Client: Which surface of the target does this nanobody cover?

Consultant: A mostly helical patch, with adjoining loops, on an XRE family transcriptional regulator from Chloroflexota. It mixes charged and hydrophobic side chains.

Client: The target sequence is: MNSHLRILIAQKELRERRRLSVRVIAEESGASRSAIERLMNNTIREVPLDDLARLCVWLDCQPGDILRLEPLPEEPAR

The starting nanobody is: EVQLVESGGGVVQPGGSLRLSCAASGFTFSYLKMYWYRQAAGIERELIASINTYGLIYYVDSVKGRFTISRDNSENTMYLQMNSLRAEDTGLYYCAAQDTRVSLLEAEQYWGQGTLVTVSS

Structure prediction before any mutation:
Amino acid sequence: MNSHLRILIAQKELRERRRLSVRVIAEESGASRSAIERLMNNTIREVPLDDLARLCVWLDCQPGDILRLEPLPEEPAR
Amino acid sequence: EVQLVESGGGVVQPGGSLRLSCAASGFTFSYLKMYWYRQAAGIERELIASINTYGLIYYVDSVKGRFTISRDNSENTMYLQMNSLRAEDTGLYYCAAQDTRVSLLEAEQYWGQGTLVTVSS
Repeated sequence: MNSHLRILIAQKELRERRRLSVRVIAEESGASRSAIERLMNNTIREVPLDDLARLCVWLDCQPGDILRLEPLPEEPAR
Repeated sequence: EVQLVESGGGVVQPGGSLRLSCAASGFTFSYLKMYWYRQAAGIERELIASINTYGLIYYVDSVKGRFTISRDNSENTMYLQMNSLRAEDTGLYYCAAQDTRVSLLEAEQYWGQGTLVTVSS
């Protein structure tokens, strides 16, 4: 399972013409910084449902928009 | 199928007010995230306000405190109350909508034709 949070954040930055740091994401969404960082880096094996819900409300999306079972396109390691 | 129709644009003096409306049809309005964009001549279209299906609101800094976005789901209409208008607010104002039932990675925005706002003395 892979996280698309980074892609969704990039789309929101483009629409709103502003940068969304982890601090700003946490402040506006109410999700924990740790969950946000792990979802951004695709290193999470579990996520608190409350954090996921807060991100979904703030992004106006569904959990399946963030968490995907399909393989991601090839991405550089980081 | 989705149709967005803006209205309420016009000519107004600096310091004046206008109220824009965006009527939506062809969708269940309560599933639409709604946006206002504006475009001044020779400039890219910019997002100025949005309101999502939960009522969360965003404003760009240049309109905070002067503009108010709202929605009335029973009327399938979004509004933009514009107060304390300035010459720099002149431009075409576009309503846009996104169906939140479609995956964000695949979602497209639907656009109205725009309504012209001119602020001049």

Consultant: Numbering runs sequentially along each chain, without an antibody scheme. Nothing here rests on measurement; every structure and effect is predicted.

Client: Call the best design so far the reference. How do valine in place of the binder's Tyr54 and methionine in place of Leu56 affect complex formation?

Consultant: It is predicted to be disfavoured, so the start remains the reference. Both original CDR2 residues rest on target Val57, and Leu56 also meets target Trp58. The variant has no reliable pose, and neither substitution can be singled out.

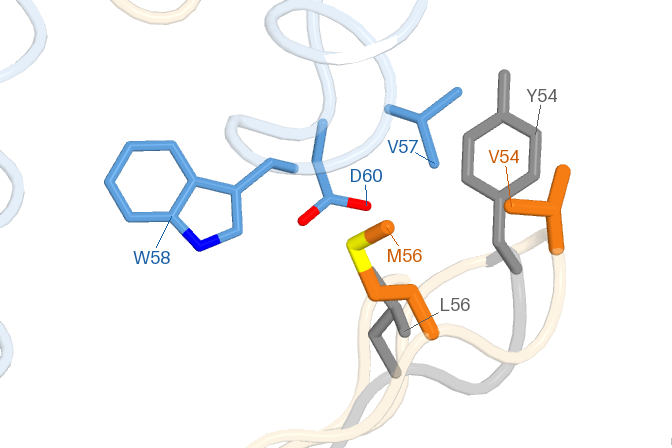
Valine for Tyr54 and methionine for Leu56 near target Val57, Trp58 and Asp60, with old side chains gray, new ones orange and target residues blue. Dashes in these pictures mark polar contacts in a single prediction; the text follows the consensus of the predictions, so the two can differ.

Client: Will proline in place of Tyr54 let the binder engage more strongly?

Consultant: Yes, more strongly in the prediction, making this the reference. Proline keeps the contact with target Val57. Binder Thr53 gains a backbone hydrogen bond to target Asp60, while binder Lys33 stops touching that aspartate. Proline's rigid ring may shape the loop favourably.

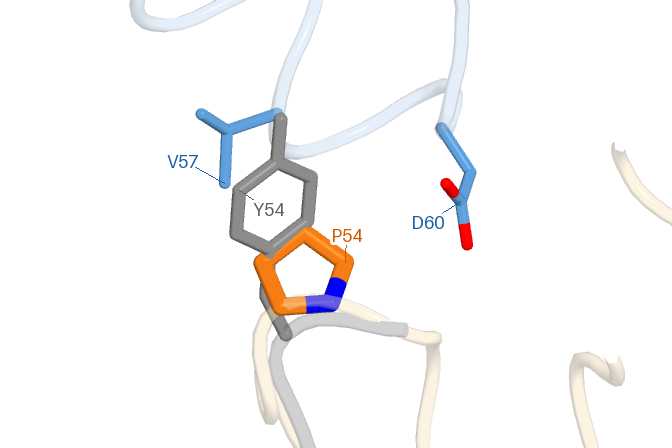
Proline in place of Tyr54, beside target Val57 and Asp60.

Client: Are serine in place of Phe29 and histidine in place of Leu56 tolerated without loss of affinity?

Consultant: No, predicted affinity falls sharply. In the reference, Leu56 lies against target Trp58, while Phe29 in CDR1 has no lasting target contact. Phe29 might support the binder's own fold, but the variant's pose is uncertain and the cause stays open.

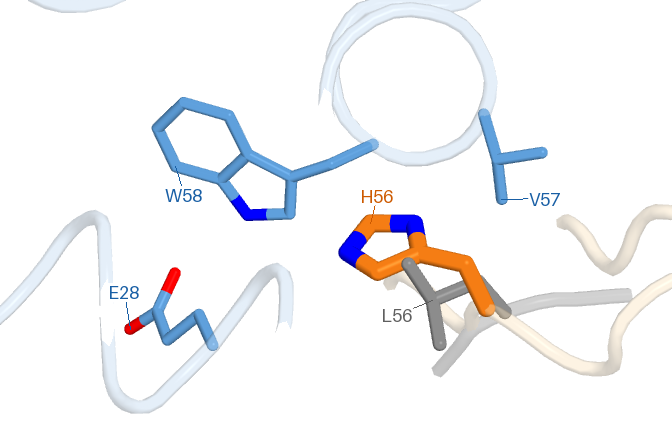
Histidine in place of Leu56, near target Glu28, Val57 and Trp58.

Client: Where does a design land with tyrosine in place of both Lys33 and Pro54, and histidine in place of Leu56?

Consultant: Above the reference in predicted binding, and all three carry forward. Lys33 in CDR1 pairs with target Glu16 but sits near the likewise positive target Lys12. Tyr33 instead hydrogen-bonds to that lysine and leans on target Asp60, plausibly relieving repulsion. Tyr54 touches target Val57 and Asp60, and His56 stays on target Trp58 while bonding to the backbone of target Glu28. This design alone cannot divide the credit.

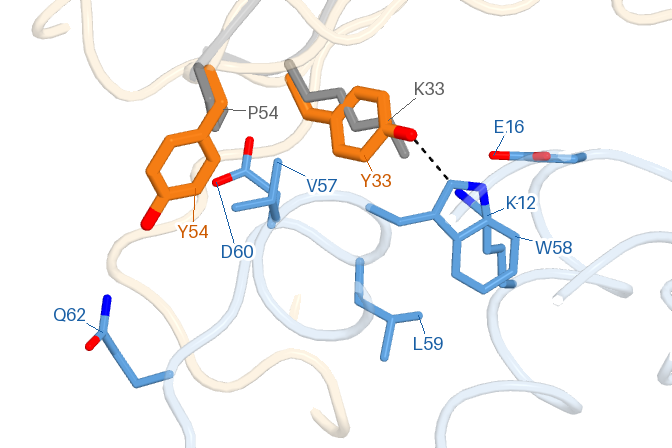
Tyrosines in place of Lys33 and Pro54, with target Lys12, Glu16, Val57 and Asp60.

Client: What happens to complex formation with histidine in place of Tyr35 and leucine in place of Tyr54?

Consultant: It is predicted to be strongly disfavoured. Tyr35 in CDR1 lies against target Arg15, and Tyr54 against target Val57 and Asp60. Smaller side chains may cover these less well, though no dependable pose emerges to show it.

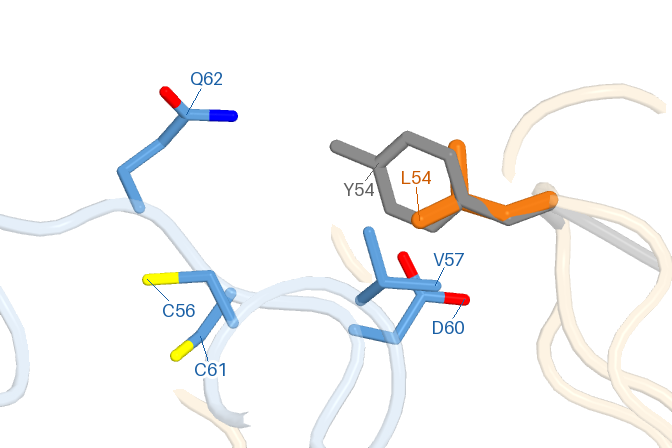
Leucine in place of Tyr54, overlaid on the reference pose near target Val57 and Asp60.

Client: Will isoleucine in place of Leu104 strengthen engagement?

Consultant: No, modelled binding is weaker. Both isomers at this CDR3 position touch target Leu8 and Cys61. Isoleucine also reaches target Asp65, to which binder Ser103 gains a hydrogen bond, so the contacts do not explain the loss.

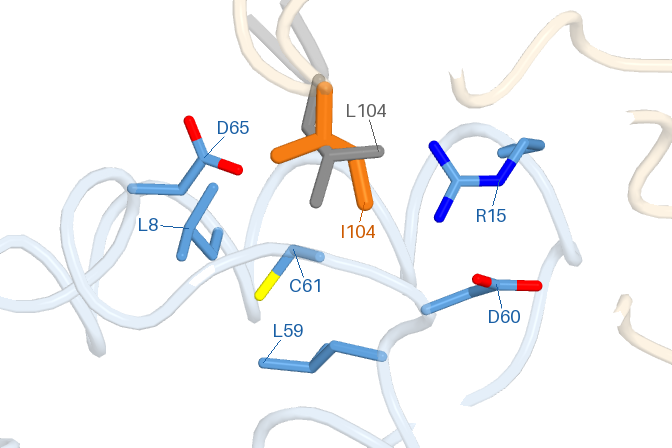
Isoleucine in place of Leu104, among target Leu8, Cys61 and Asp65.

Client: Does affinity survive valine in place of Thr53, arginine in place of Tyr58 and phenylalanine in place of Leu105?

Consultant: No, a large loss is predicted. Thr53 hydrogen-bonds to target Asp60, Tyr58 rests on target Arg18 and Glu28, and Leu105 fits against target Ile7 and Leu8. Valine lacks threonine's hydroxyl, arginine adds charge and phenylalanine adds bulk. Any could matter, and the variant cannot be placed with confidence.

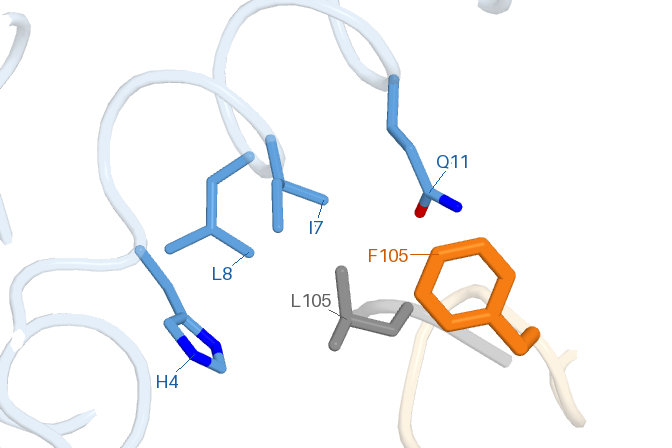
Phenylalanine in place of Leu105, overlaid on the reference pose near target Ile7, Leu8 and Gln11.

Client: Where does lysine in place of Tyr33 land relative to the reference?

Consultant: Far below it in computed binding. This reversal removes the ring that touches target Asp60 and the hydroxyl suited to bonding with target Lys12. It isolates Tyr33 as important here. Renewed repulsion is a plausible reason, although the pose is unresolved.

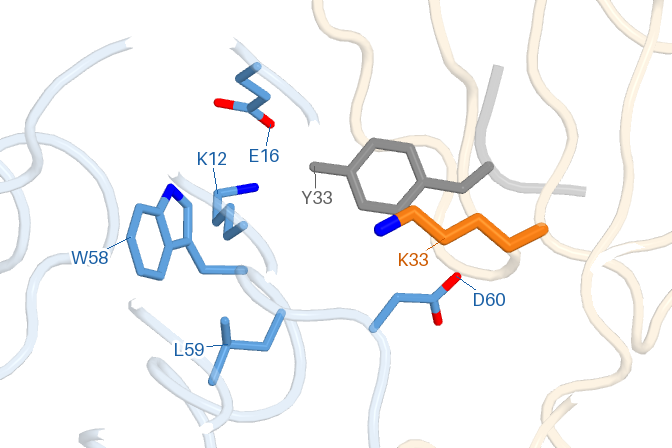
Lysine in place of Tyr33, near target Lys12, Glu16 and Asp60.

Client: What does arginine in place of Gln98 do to complex formation?

Consultant: It is predicted to be favoured, and Arg98 joins the reference. Gln98 in CDR3 hydrogen-bonds to target Arg15. Arginine instead bonds to the backbone of target Leu59 and Asp60, while binder Ser103 and Leu104 gain hydrogen bonds to target Asp65. Arginine's long reach and multiple donors suit backbone carbonyls, apparently outweighing the like charge of nearby target Arg15.

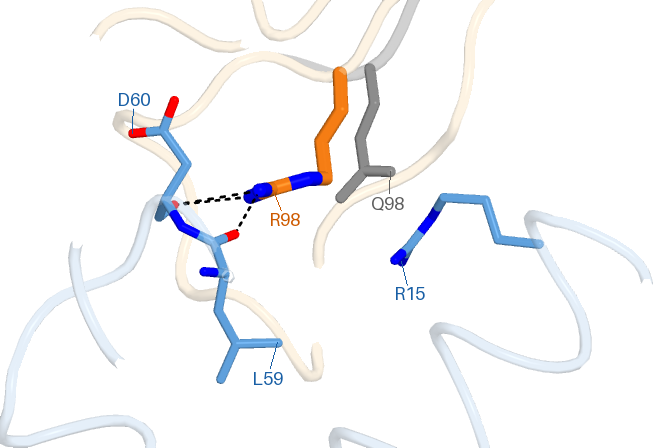
Arginine in place of Gln98, with target Arg15, Leu59 and Asp60.

Client: Will leucine in place of both Tyr33 and Tyr54, with lysine in place of Arg98, tighten binding?

Consultant: No, binding is expected to be much weaker. Leucine cannot reproduce Tyr33's hydrogen bond to target Lys12, and lysine may not span the target backbone as Arg98 does. Both rings against target Asp60 also go. Without a trustworthy pose, these remain possible causes.

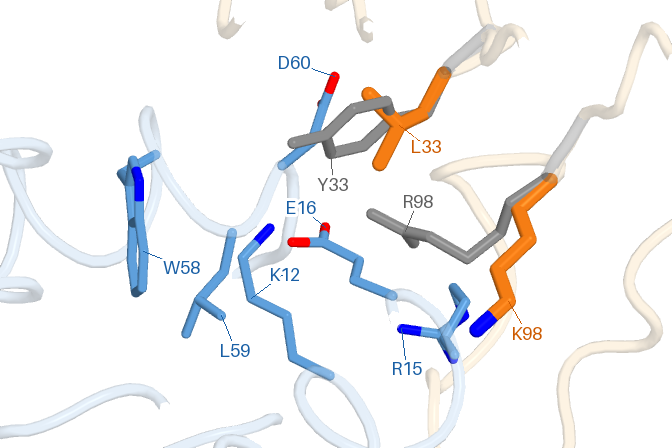
Leucine for Tyr33 and lysine for Arg98, overlaid on the reference pose near target Lys12, Arg15 and Asp60.

Client: Are leucine in place of Tyr54, methionine in place of Leu105 and leucine in place of Ala107 tolerated?

Consultant: No, predicted affinity drops. Leu54 keeps target Val57 but loses target Asp60. Met105 meets target Ile7 instead of Leu8 and Gln11, and Leu107 reaches that glutamine, whereas alanine only grazes target Arg15. Binder Arg98 also loses its bonds to the target backbone, which may outweigh the new packing.

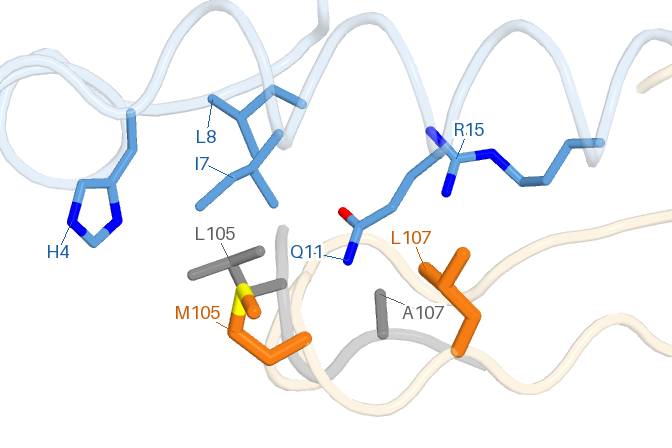
Methionine for Leu105 and leucine for Ala107, near target Ile7, Leu8, Gln11 and Arg15.

Client: Where does leucine in place of Gln109 land?

Consultant: On par in predicted binding, so the reference stands. This CDR3 position loses its hydrogen bond to target Arg15 but still lies against it. Binder framework residues Glu44 and Arg45 gain contacts with target Arg17, perhaps compensating.

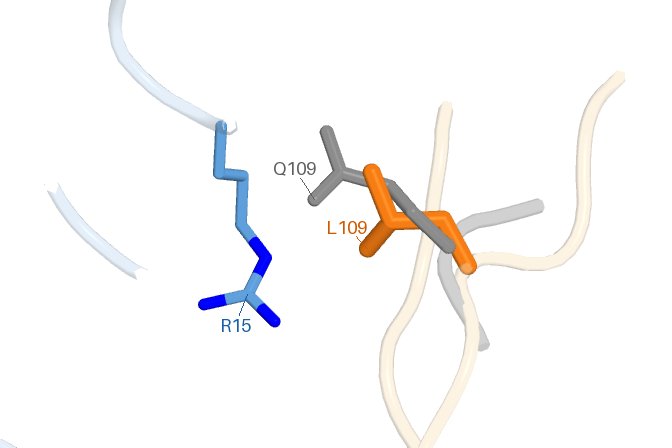
Leucine in place of Gln109, beside target Arg15.

Client: How does isoleucine in place of Glu106 affect complex formation?

Consultant: It is predicted to leave it essentially unaffected, and Glu106 stays. Neither side chain at this CDR3 position holds a contact with the target, which probably explains the indifference.

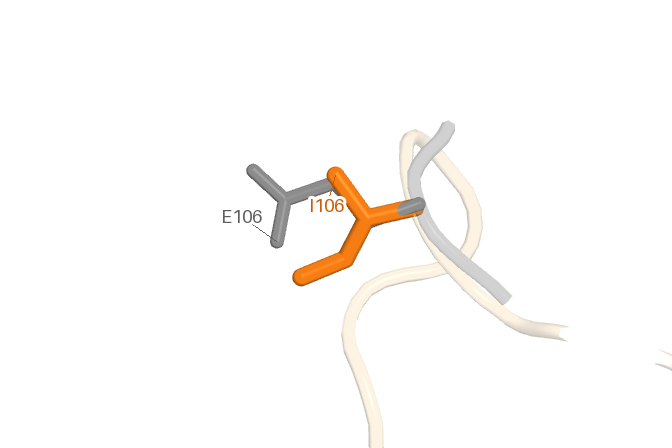
Isoleucine in place of Glu106, with no target residue close enough to draw.

Client: Will proline in place of Leu105 and leucine in place of Gln109 make the binder engage more strongly?

Consultant: Yes, more strongly by prediction, and both enter the reference. Pro105 keeps the contact with target Leu8 and the backbone hydrogen bond to target Gln11, and adds target Ile7. Leu109 again rests on target Arg15. The backbones of binder Leu104 and Ala107 gain bonds to target Arg68 and Arg15 respectively, though binder Tyr35 and Ser103 lose contacts. Since Leu109 alone is neutral, proline probably drives the gain, perhaps by stiffening CDR3, but the two may cooperate.

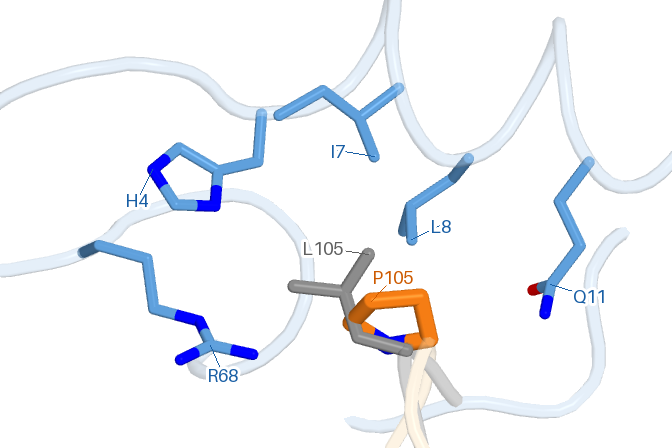
Proline in place of Leu105, with target Ile7, Leu8, Gln11 and Arg68.

Client: Is affinity kept with arginine in place of Tyr58, valine in place of Ser103 and asparagine in place of Glu108?

Consultant: No, computed affinity falls greatly. Arg58 forms a salt bridge with target Glu16 but brings positive charge against target Arg18. Val103 packs against target Leu8 and Asp65, Asn108 loses a faint contact with target Arg15, and binder Leu104 loses its contact with target Cys61 and its bond to target Asp65. Repulsion and a shifted CDR3 could both contribute.

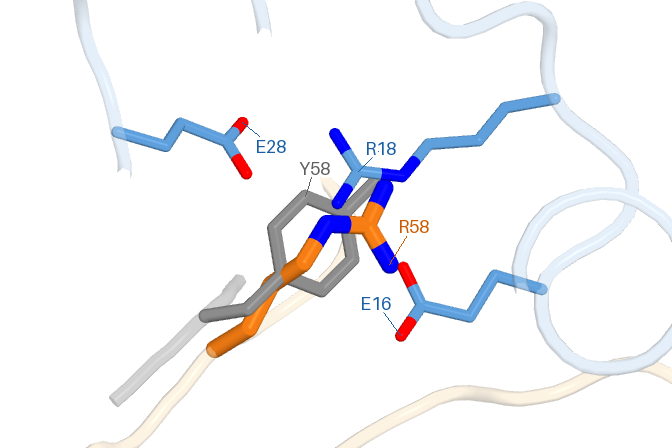
Arginine in place of Tyr58, near target Glu16, Arg18 and Glu28.

Client: Where does glycine in place of Tyr58 land?

Consultant: Far below the reference in predicted binding. This CDR2 tyrosine lies against target Arg18, whereas glycine makes no stable contact. Aromatic rings pair well with arginine, so losing that surface probably explains the fall, although glycine may also loosen the backbone.

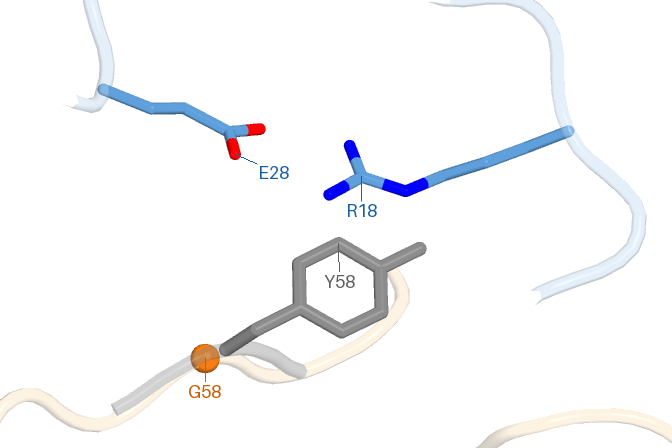
Glycine in place of Tyr58, near target Arg18 and Glu28.

Client: Which design is best overall?

Consultant: The one that differs from the start by Tyr33, His56, Arg98, Pro105 and Leu109. Its predicted binding is far better, and its modelled interface is confident. Its sequence is: EVQLVESGGGVVQPGGSLRLSCAASGFTFSYLYMYWYRQAAGIERELIASINTYGHIYYVDSVKGRFTISRDNSENTMYLQMNSLRAEDTGLYYCAARDTRVSLPEAELYWGQGTLVTVSS

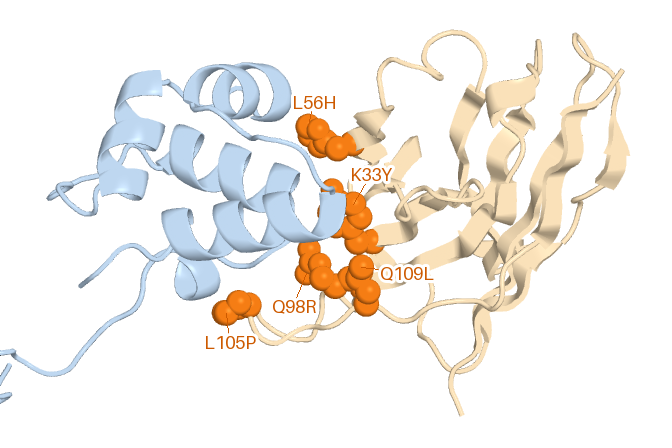
The whole final complex, with the target pale blue, the binder pale orange and side chains that differ from the start as orange spheres.

Client: So what does this target want from a binder?

Consultant: The predictions favour surrounding target Asp60 with hydrogen bonding and packing from binder Tyr33, Asn52, Thr53, Tyr54, Arg98 and Thr100. Binder position 33 prefers tyrosine to lysine beside target Lys12, and 98 prefers arginine, which reaches the target backbone. Position 54 accommodates tyrosine or proline, while His56 has no separately shown benefit.

They also favour tyrosine at binder position 58 against target Arg18, and Leu104 with Pro105 over the hydrophobic patch at target Ile7 and Leu8. Binder Glu44 supplies a salt bridge to target Arg17, and binder positions 106 and 109 show some latitude.

The predictions argue against lysine at 33, isoleucine at 104 and removing the ring at 58. Valine or leucine at 54 appears only in poorer designs, though always with other substitutions. Positive charge near the target's basic residues deserves caution, and appears to pay off where it also bonds to the target backbone.